Q: A tyrosine on a helix of the Treponema nucleotide pyrophosphohydrolase stands out at this binding site, with a methionine beside it and acidic residues nearby. The binder is a 65-residue minibinder.

The target sequence is MKINELLQNLQLNWQEELQKDEWFFAKERDKINSSFTVEESFNAIMKVVFFIQSEANAYLCTELVDILYLLIRKSDTTEIPKDFVTNLQVLKKRLAKDMYSLNILKEIESYYRI

The starting binder is MDFEALTDRQLVRLYYAKAHAFHSSEDGEERAEAERVMEELRAFARDSENEFLIPSFESADELLA

In silico complex, binder last:
Amino acid sequence: MKINELLQNLQLNWQEELQKDEWFFAKERDKINSSFTVEESFNAIMKVVFFIQSEANAYLCTELVDILYLLIRKSDTTEIPKDFVTNLQVLKKRLAKDMYSLNILKEIESYYRI
Amino acid sequence: MDFEALTDRQLVRLYYAKAHAFHSSEDGEERAEAERVMEELRAFARDSENEFLIPSFESADELLA
Repeated sequence: MKINELLQNLQLNWQEELQKDEWFFAKERDKINSSFTVEESFNAIMKVVFFIQSEANAYLCTELVDILYLLIRKSDTTEIPKDFVTNLQVLKKRLAKDMYSLNILKEIESYYRI
Repeated sequence: MDFEALTDRQLVRLYYAKAHAFHSSEDGEERAEAERVMEELRAFARDSENEFLIPSFESADELLA
């Protein structure tokens, strides 16, 4: 629920918020880091994965990858969420033109040892 | 802005935000400010010889155009 509210708010408001504050997404990541529990972070991982796959805007997608990596690290485990591995190739295709995001995916693969 | 106080990741994210604004904003002042910041970031990356930043900025320009 908490992650769904965050993602819906981003989808509706991110462009206006970013125009007002170039550090909007950094502040959103800080809020996640301070307010999500370990369990909430783990349960949010696949929700963000699926949201990236449905998001048309390339800028929001690349910011969502940073949020994804934050949640993975915040989950404080190397346990891989169900279906993450099978969705990884879809993410790589979606992000194929985003060198920064592909590097983050490599760090995720290293973290999970896959 | 003090780019030396920012990490490489923060600099790339700032460049992505400005590249997005430059290519997508309907506000001419926002586009002009974005272009200026992008030019300053590119100059900073060249002056520091940072081999991570320059290709990342080029990727952002291609992605967000």

What evidence is there for comparing its mutants?

A: Every structure and outcome here is computed, and none rests on a binding measurement. Each mutant carries substitutions in the binder and is compared with the working design, the best so far.

Q: What does proline 55 to isoleucine do?

A: It ranks worse, so proline stays. Either residue in helix 3 rests against the target's Met99, but elsewhere the binder's Arg13 and Ser59 lose hydrogen bonds to the backbone of target Thr62 and Lys97, respectively. The cost may therefore be indirect.

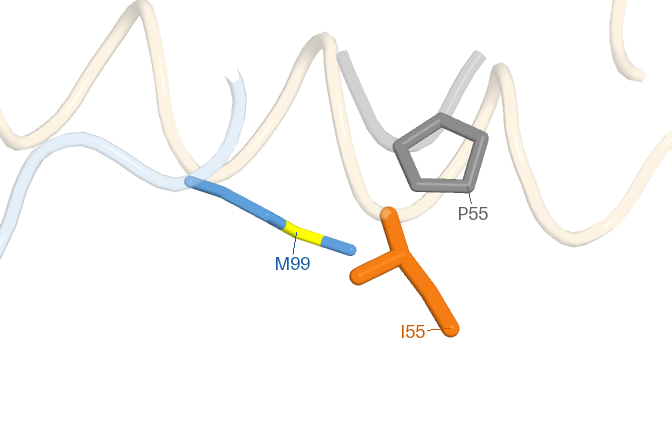
Proline 55 to isoleucine beside Met99, with the old side chain gray, the new one orange and the target's residues blue. Throughout, dashed lines are the polar contacts of just the one model drawn; only those that persist from model to model count as bonds in the text.

Q: And arginine 13 to threonine with phenylalanine 52 to aspartate?

A: This mutant is far less likely to bind, by the model, and cannot be placed reliably on the target. Arg13, in helix 1, forms salt bridges with target Glu63 and Asp66, hydrogen-bonds to Thr62 and lies against Tyr100. Phe52, in helix 3, only grazes target Tyr100 and Asn103. Threonine lacks arginine's reach and charge, but either substitution could contribute.

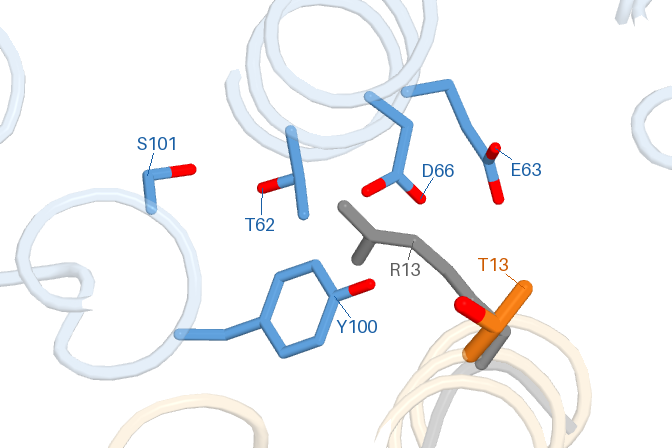
Arginine 13 to threonine, with target Thr62, Glu63, Asp66 and Tyr100.

Q: What about glutamate 30 to alanine?

A: Predicted affinity is about the same, and glutamate is kept. From helix 2 it merely brushes the target's Gln19, so alanine, which makes no lasting contact, seems to give up little.

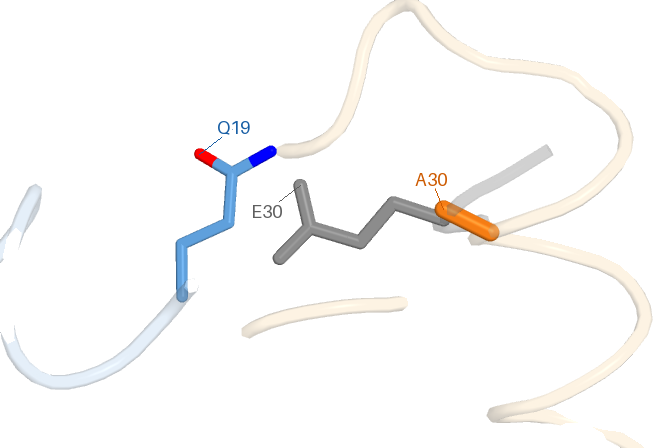
Glutamate 30 to alanine, with target Gln19.

Q: How does arginine 13 to asparagine fare alongside leucine 64 to valine?

A: It ranks about level and is not adopted. Arginine's salt bridges go, while Asn13 touches target Leu18 and hydrogen-bonds to Tyr59 and Glu63. In helix 3, Val64 loses leucine's contacts with target Ala58 and Tyr59. The binder also sits differently, so the tie does not show that these residues are interchangeable in the original arrangement.

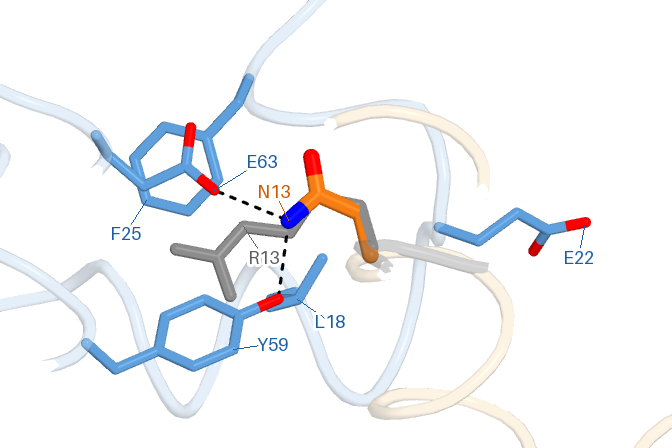
Arginine 13 to asparagine, with the old binder laid onto the new pose near target Leu18, Tyr59 and Glu63.

Q: What happens with arginine 9 to isoleucine?

A: Predicted affinity is far lower. Arg9, in helix 1, pairs with the target's Asp66 and both lies against and hydrogen-bonds to its Tyr100. Isoleucine has no polar group for those bonds and hardly reaches the tyrosine.

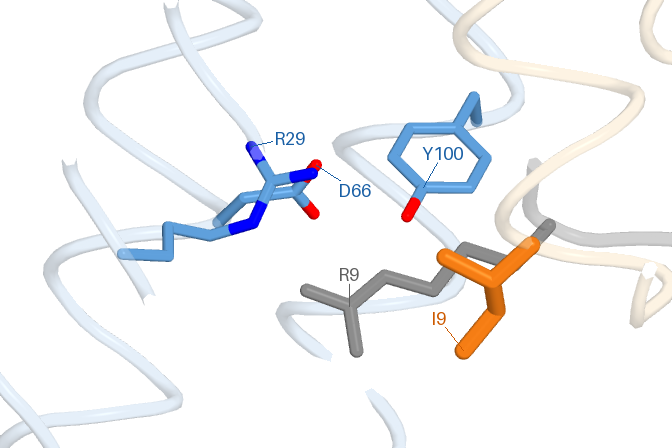
Arginine 9 to isoleucine, with target Arg29, Asp66 and Tyr100.

Q: And arginine 9 to valine?

A: That is predicted to impair binding, so arginine remains. Valine also forfeits the salt bridge and hydrogen bond, and only skims target Tyr100. Short, branched, nonpolar side chains appear poorly suited to spanning this gap.

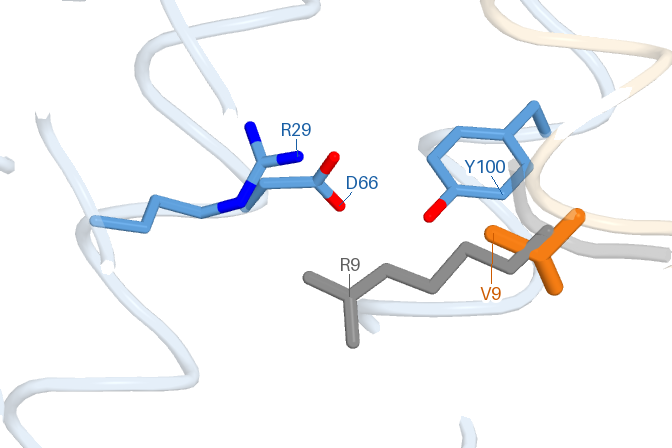
Arginine 9 to valine, with target Arg29, Asp66 and Tyr100.

Q: What of glutamine 10 to glutamate?

A: It ranks better and becomes the working design. Neither residue holds a steady target contact from this helix 1 position in this comparison. Elsewhere, the binder's Tyr16 gains a hydrogen bond to the backbone of target Tyr100, while the binder's Arg13 loses some contact with target Thr62 and Glu63. These mixed shifts do not clearly explain the gain.

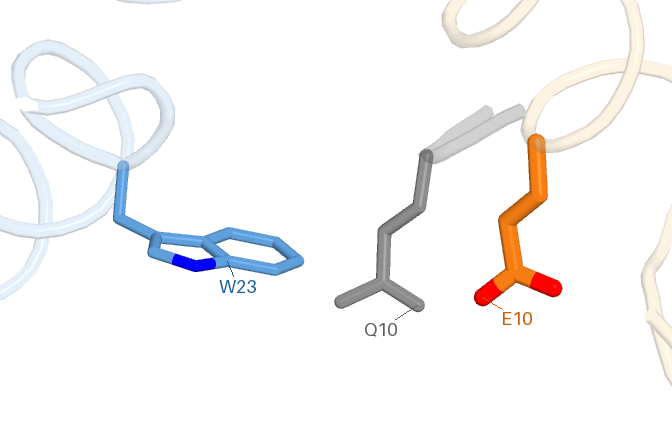
Glutamine 10 to glutamate, with target Trp23.

Q: How about histidine 20 to aspartate with leucine 63 to tyrosine?

A: The pair is computed to be highly unfavorable, leaving no dependable bound arrangement. His20, in helix 1, nestles against target Trp14 and Tyr59, and Leu63, in helix 3, against target Ala58, Lys97 and Asp98. A carboxylate may suit the aromatic patch badly, and tyrosine may crowd leucine's space, but their effects cannot be separated.

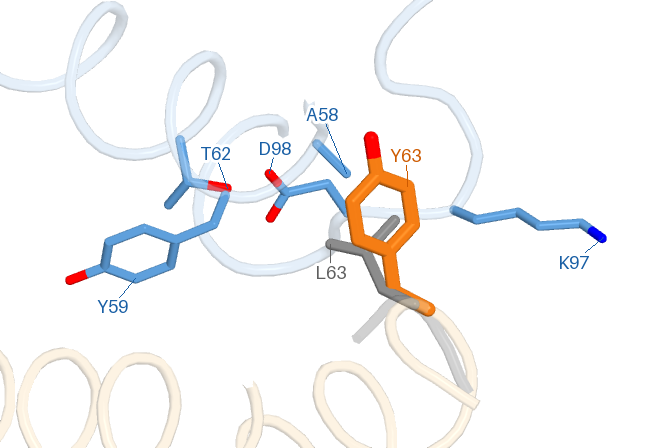
Leucine 63 to tyrosine, with target Ala58, Lys97 and Asp98.

Q: What does arginine 9 to histidine give?

A: Predicted affinity hardly changes, and arginine stays. In the current working design, Arg9 touches target Tyr100 and Ile104 and pairs with Glu107. Histidine drops the salt bridge but keeps the packing and hydrogen-bonds to Tyr100. Set beside isoleucine and valine, though in a different background, this suggests that engaging the tyrosine matters more than charge.

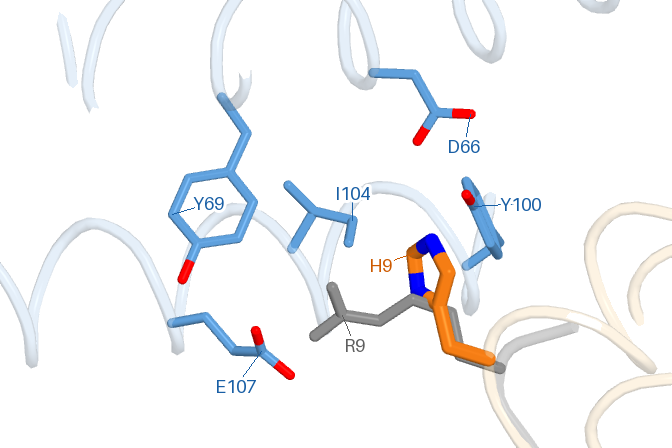
Arginine 9 to histidine, with target Tyr100, Ile104 and Glu107.

Q: And glutamate 30 to isoleucine?

A: This mutant is less likely to bind, by the model, and is set aside. Glu30 now hydrogen-bonds to target Gln19, which isoleucine only grazes. Losing that bond may matter, but alanine is tolerated in the starting design, so the explanation is uncertain.

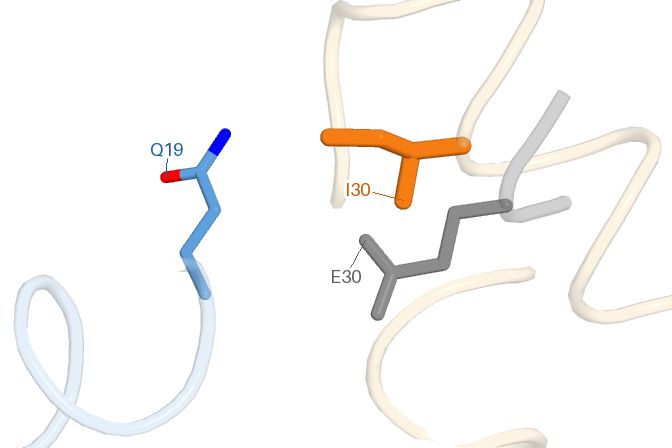
Glutamate 30 to isoleucine, with target Gln19.

Q: What about leucine 63 to valine plus leucine 64 to isoleucine?

A: Predicted affinity is lower, so both leucines remain. Val63 still meets target Lys97 and Asp98 but no longer Ala58, while Ile64 preserves the contacts with target Ala58 and Tyr59. The binder's Tyr16 also loses its bond to the target backbone. Leucine's shape may fit better, though neither substitution is examined alone.

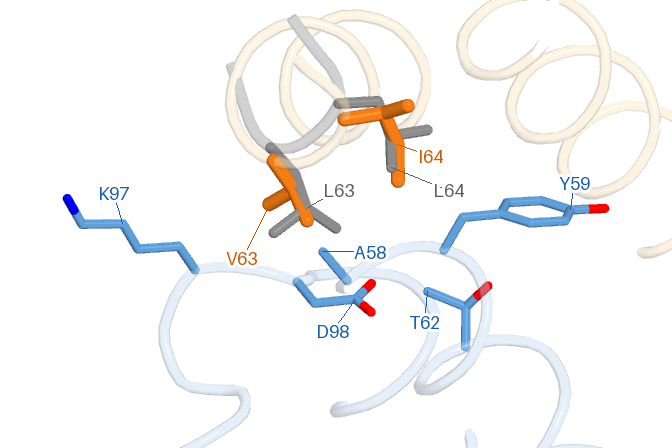
Leucine 63 to valine and leucine 64 to isoleucine, with target Ala58, Tyr59, Lys97 and Asp98.

Q: How do aspartate 2 to asparagine and serine 56 to leucine fare?

A: Together they are predicted to improve binding, and both are carried forward. Position 2, in a loop, has no persistent target contact either way. In helix 3, Ser56 scarcely reaches target Met99, whereas leucine settles against Met99 and Tyr100, plausibly covering their nonpolar surfaces. The binder's Arg9 also switches its salt bridge from target Glu107 to Asp66.

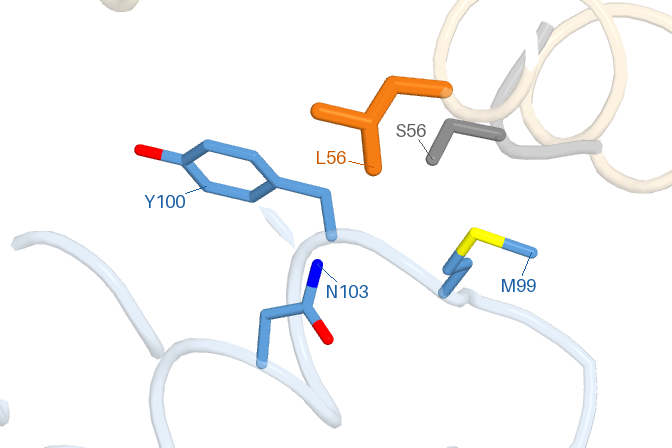
Serine 56 to leucine, with target Met99, Tyr100 and Asn103.

Q: And leucine 56 to serine, keeping Asn2?

A: It ranks far worse, so leucine stays. Serine loses the packing against target Met99 and Tyr100. Because only position 56 changes, this supports leucine as the main source of the preceding gain.

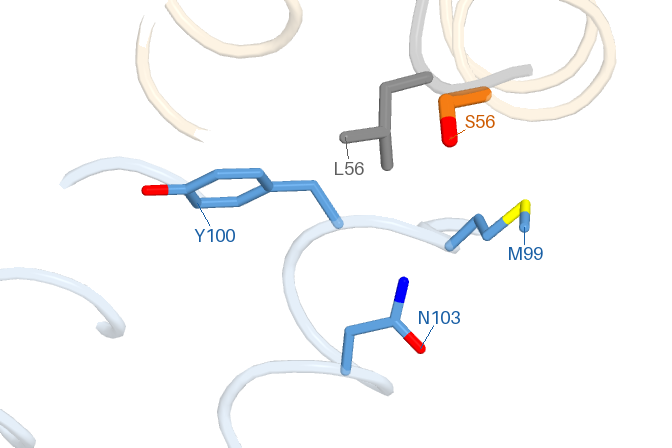
Leucine 56 to serine, with target Met99, Tyr100 and Asn103.

Q: What does alanine 21 to isoleucine do?

A: It is computed to be favorable and joins the working design. Alanine, in helix 1, makes no regular contact, while isoleucine just reaches target Leu18. Meanwhile the binder's Lys18 loses its salt bridge with target Glu22. Added nonpolar bulk may help, but so light a contact is a thin explanation.

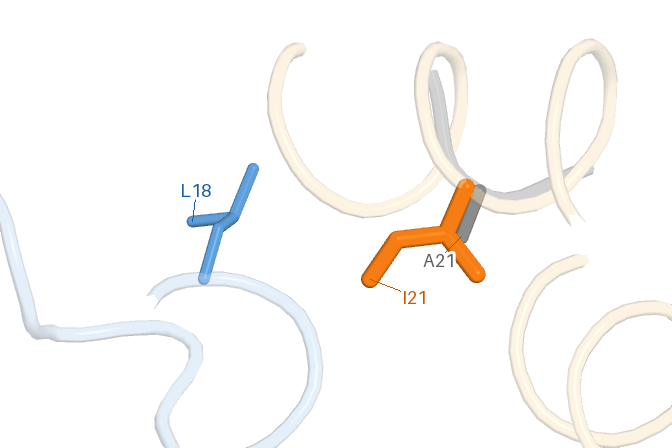
Alanine 21 to isoleucine, with target Leu18.

Q: What about histidine 20 to tryptophan?

A: It ranks about the same, and histidine is retained. The larger ring keeps target Trp14 and Tyr59 and extends to Gln15 and Asn57. However, binder Tyr16 loses contact with target Tyr59, and binder Leu64 with target Ala58, perhaps offsetting the additions.

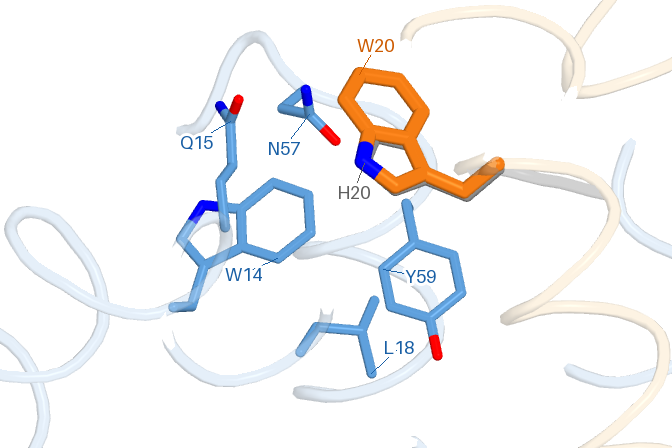
Histidine 20 to tryptophan, with target Trp14, Gln15, Asn57 and Tyr59.

Q: And histidine 20 to asparagine with leucine 63 to glutamate?

A: Binding is predicted to be greatly impaired, and no trustworthy complex emerges. Asparagine removes the ring facing target Trp14 and Tyr59, while glutamate puts a negative charge where leucine meets target Asp98. Either could be responsible, and neither is kept.

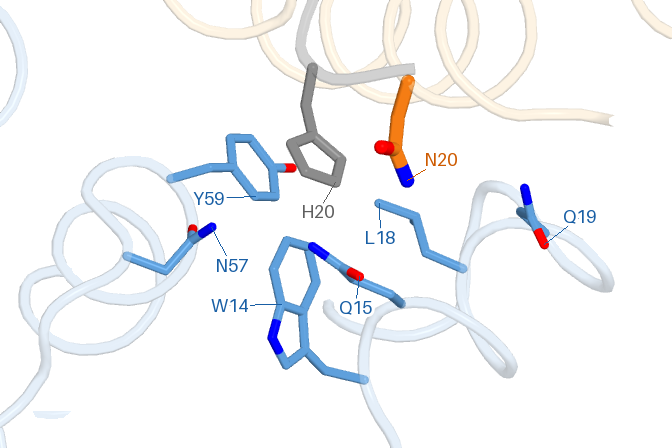
Histidine 20 to asparagine, with target Trp14, Gln15, Asn57 and Tyr59.

Q: How about leucine 14 to phenylalanine with histidine 20 to serine?

A: Predicted affinity is much lower. Phe14, in helix 1, touches target Glu22 and Trp23 as leucine does, although the binder's Glu10 loses the contact it now has with that tryptophan. Ser20 keeps target Tyr59 but loses Trp14. A need for a ring would fit all the position 20 mutants, but phenylalanine may share the blame.

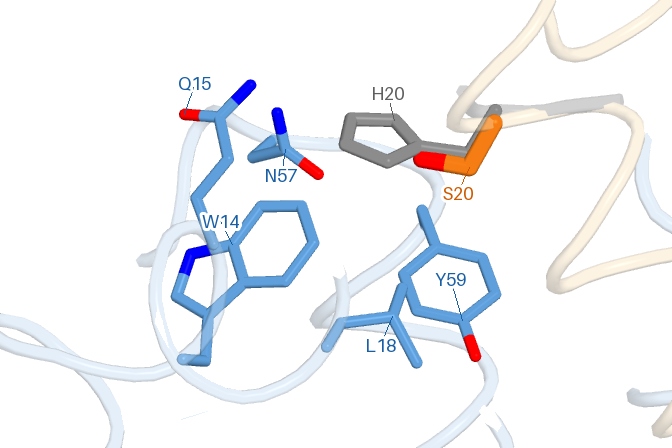
Histidine 20 to serine, with target Trp14, Leu18 and Tyr59.

Q: Which design ranks best overall?

A: The one combining aspartate 2 to asparagine, glutamine 10 to glutamate, alanine 21 to isoleucine and serine 56 to leucine. It ranks far better than the start, and its interface is predicted with confidence.

Its sequence is MNFEALTDRELVRLYYAKAHIFHSSEDGEERAEAERVMEELRAFARDSENEFLIPLFESADELLA

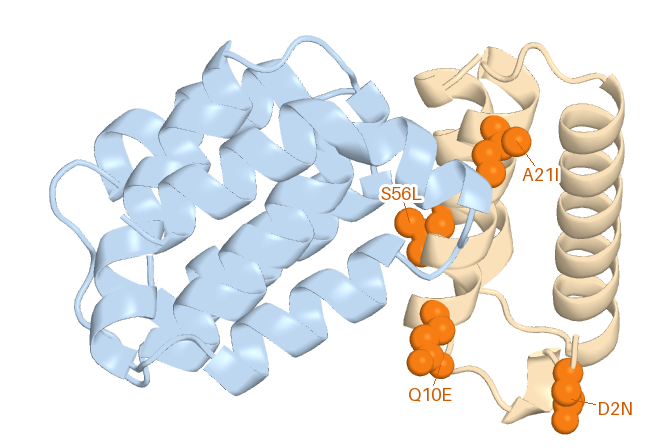
The whole final complex, with the target pale blue, the binder pale orange and side chains that differ from the start as orange spheres.

Q: So what does this target want from a binder?

A: The predictions favor surrounding the target's Met99 and Tyr100 with helices 1 and 3. On the binder, that means leucine at 56 beside Pro55, Val12 and Tyr16 against the tyrosine, and a side chain at 9 that can reach and hydrogen-bond to it, such as arginine or histidine. Binder Arg13 complements target Glu63 and Asp66, while binder Ser59 bonds to the target's backbone.

Around the target's Trp14, Ala58 and Tyr59, they favor an aromatic ring at binder position 20 and leucines at 63 and 64, though that evidence comes mostly from paired substitutions. Binder Glu10 and Ile21 are preferred for less clear reasons. The predictions argue against valine or isoleucine at 9, isoleucine at 30 or 55, serine at 56, and combinations that put a small polar or acidic residue at 20 or replace the leucine at 63.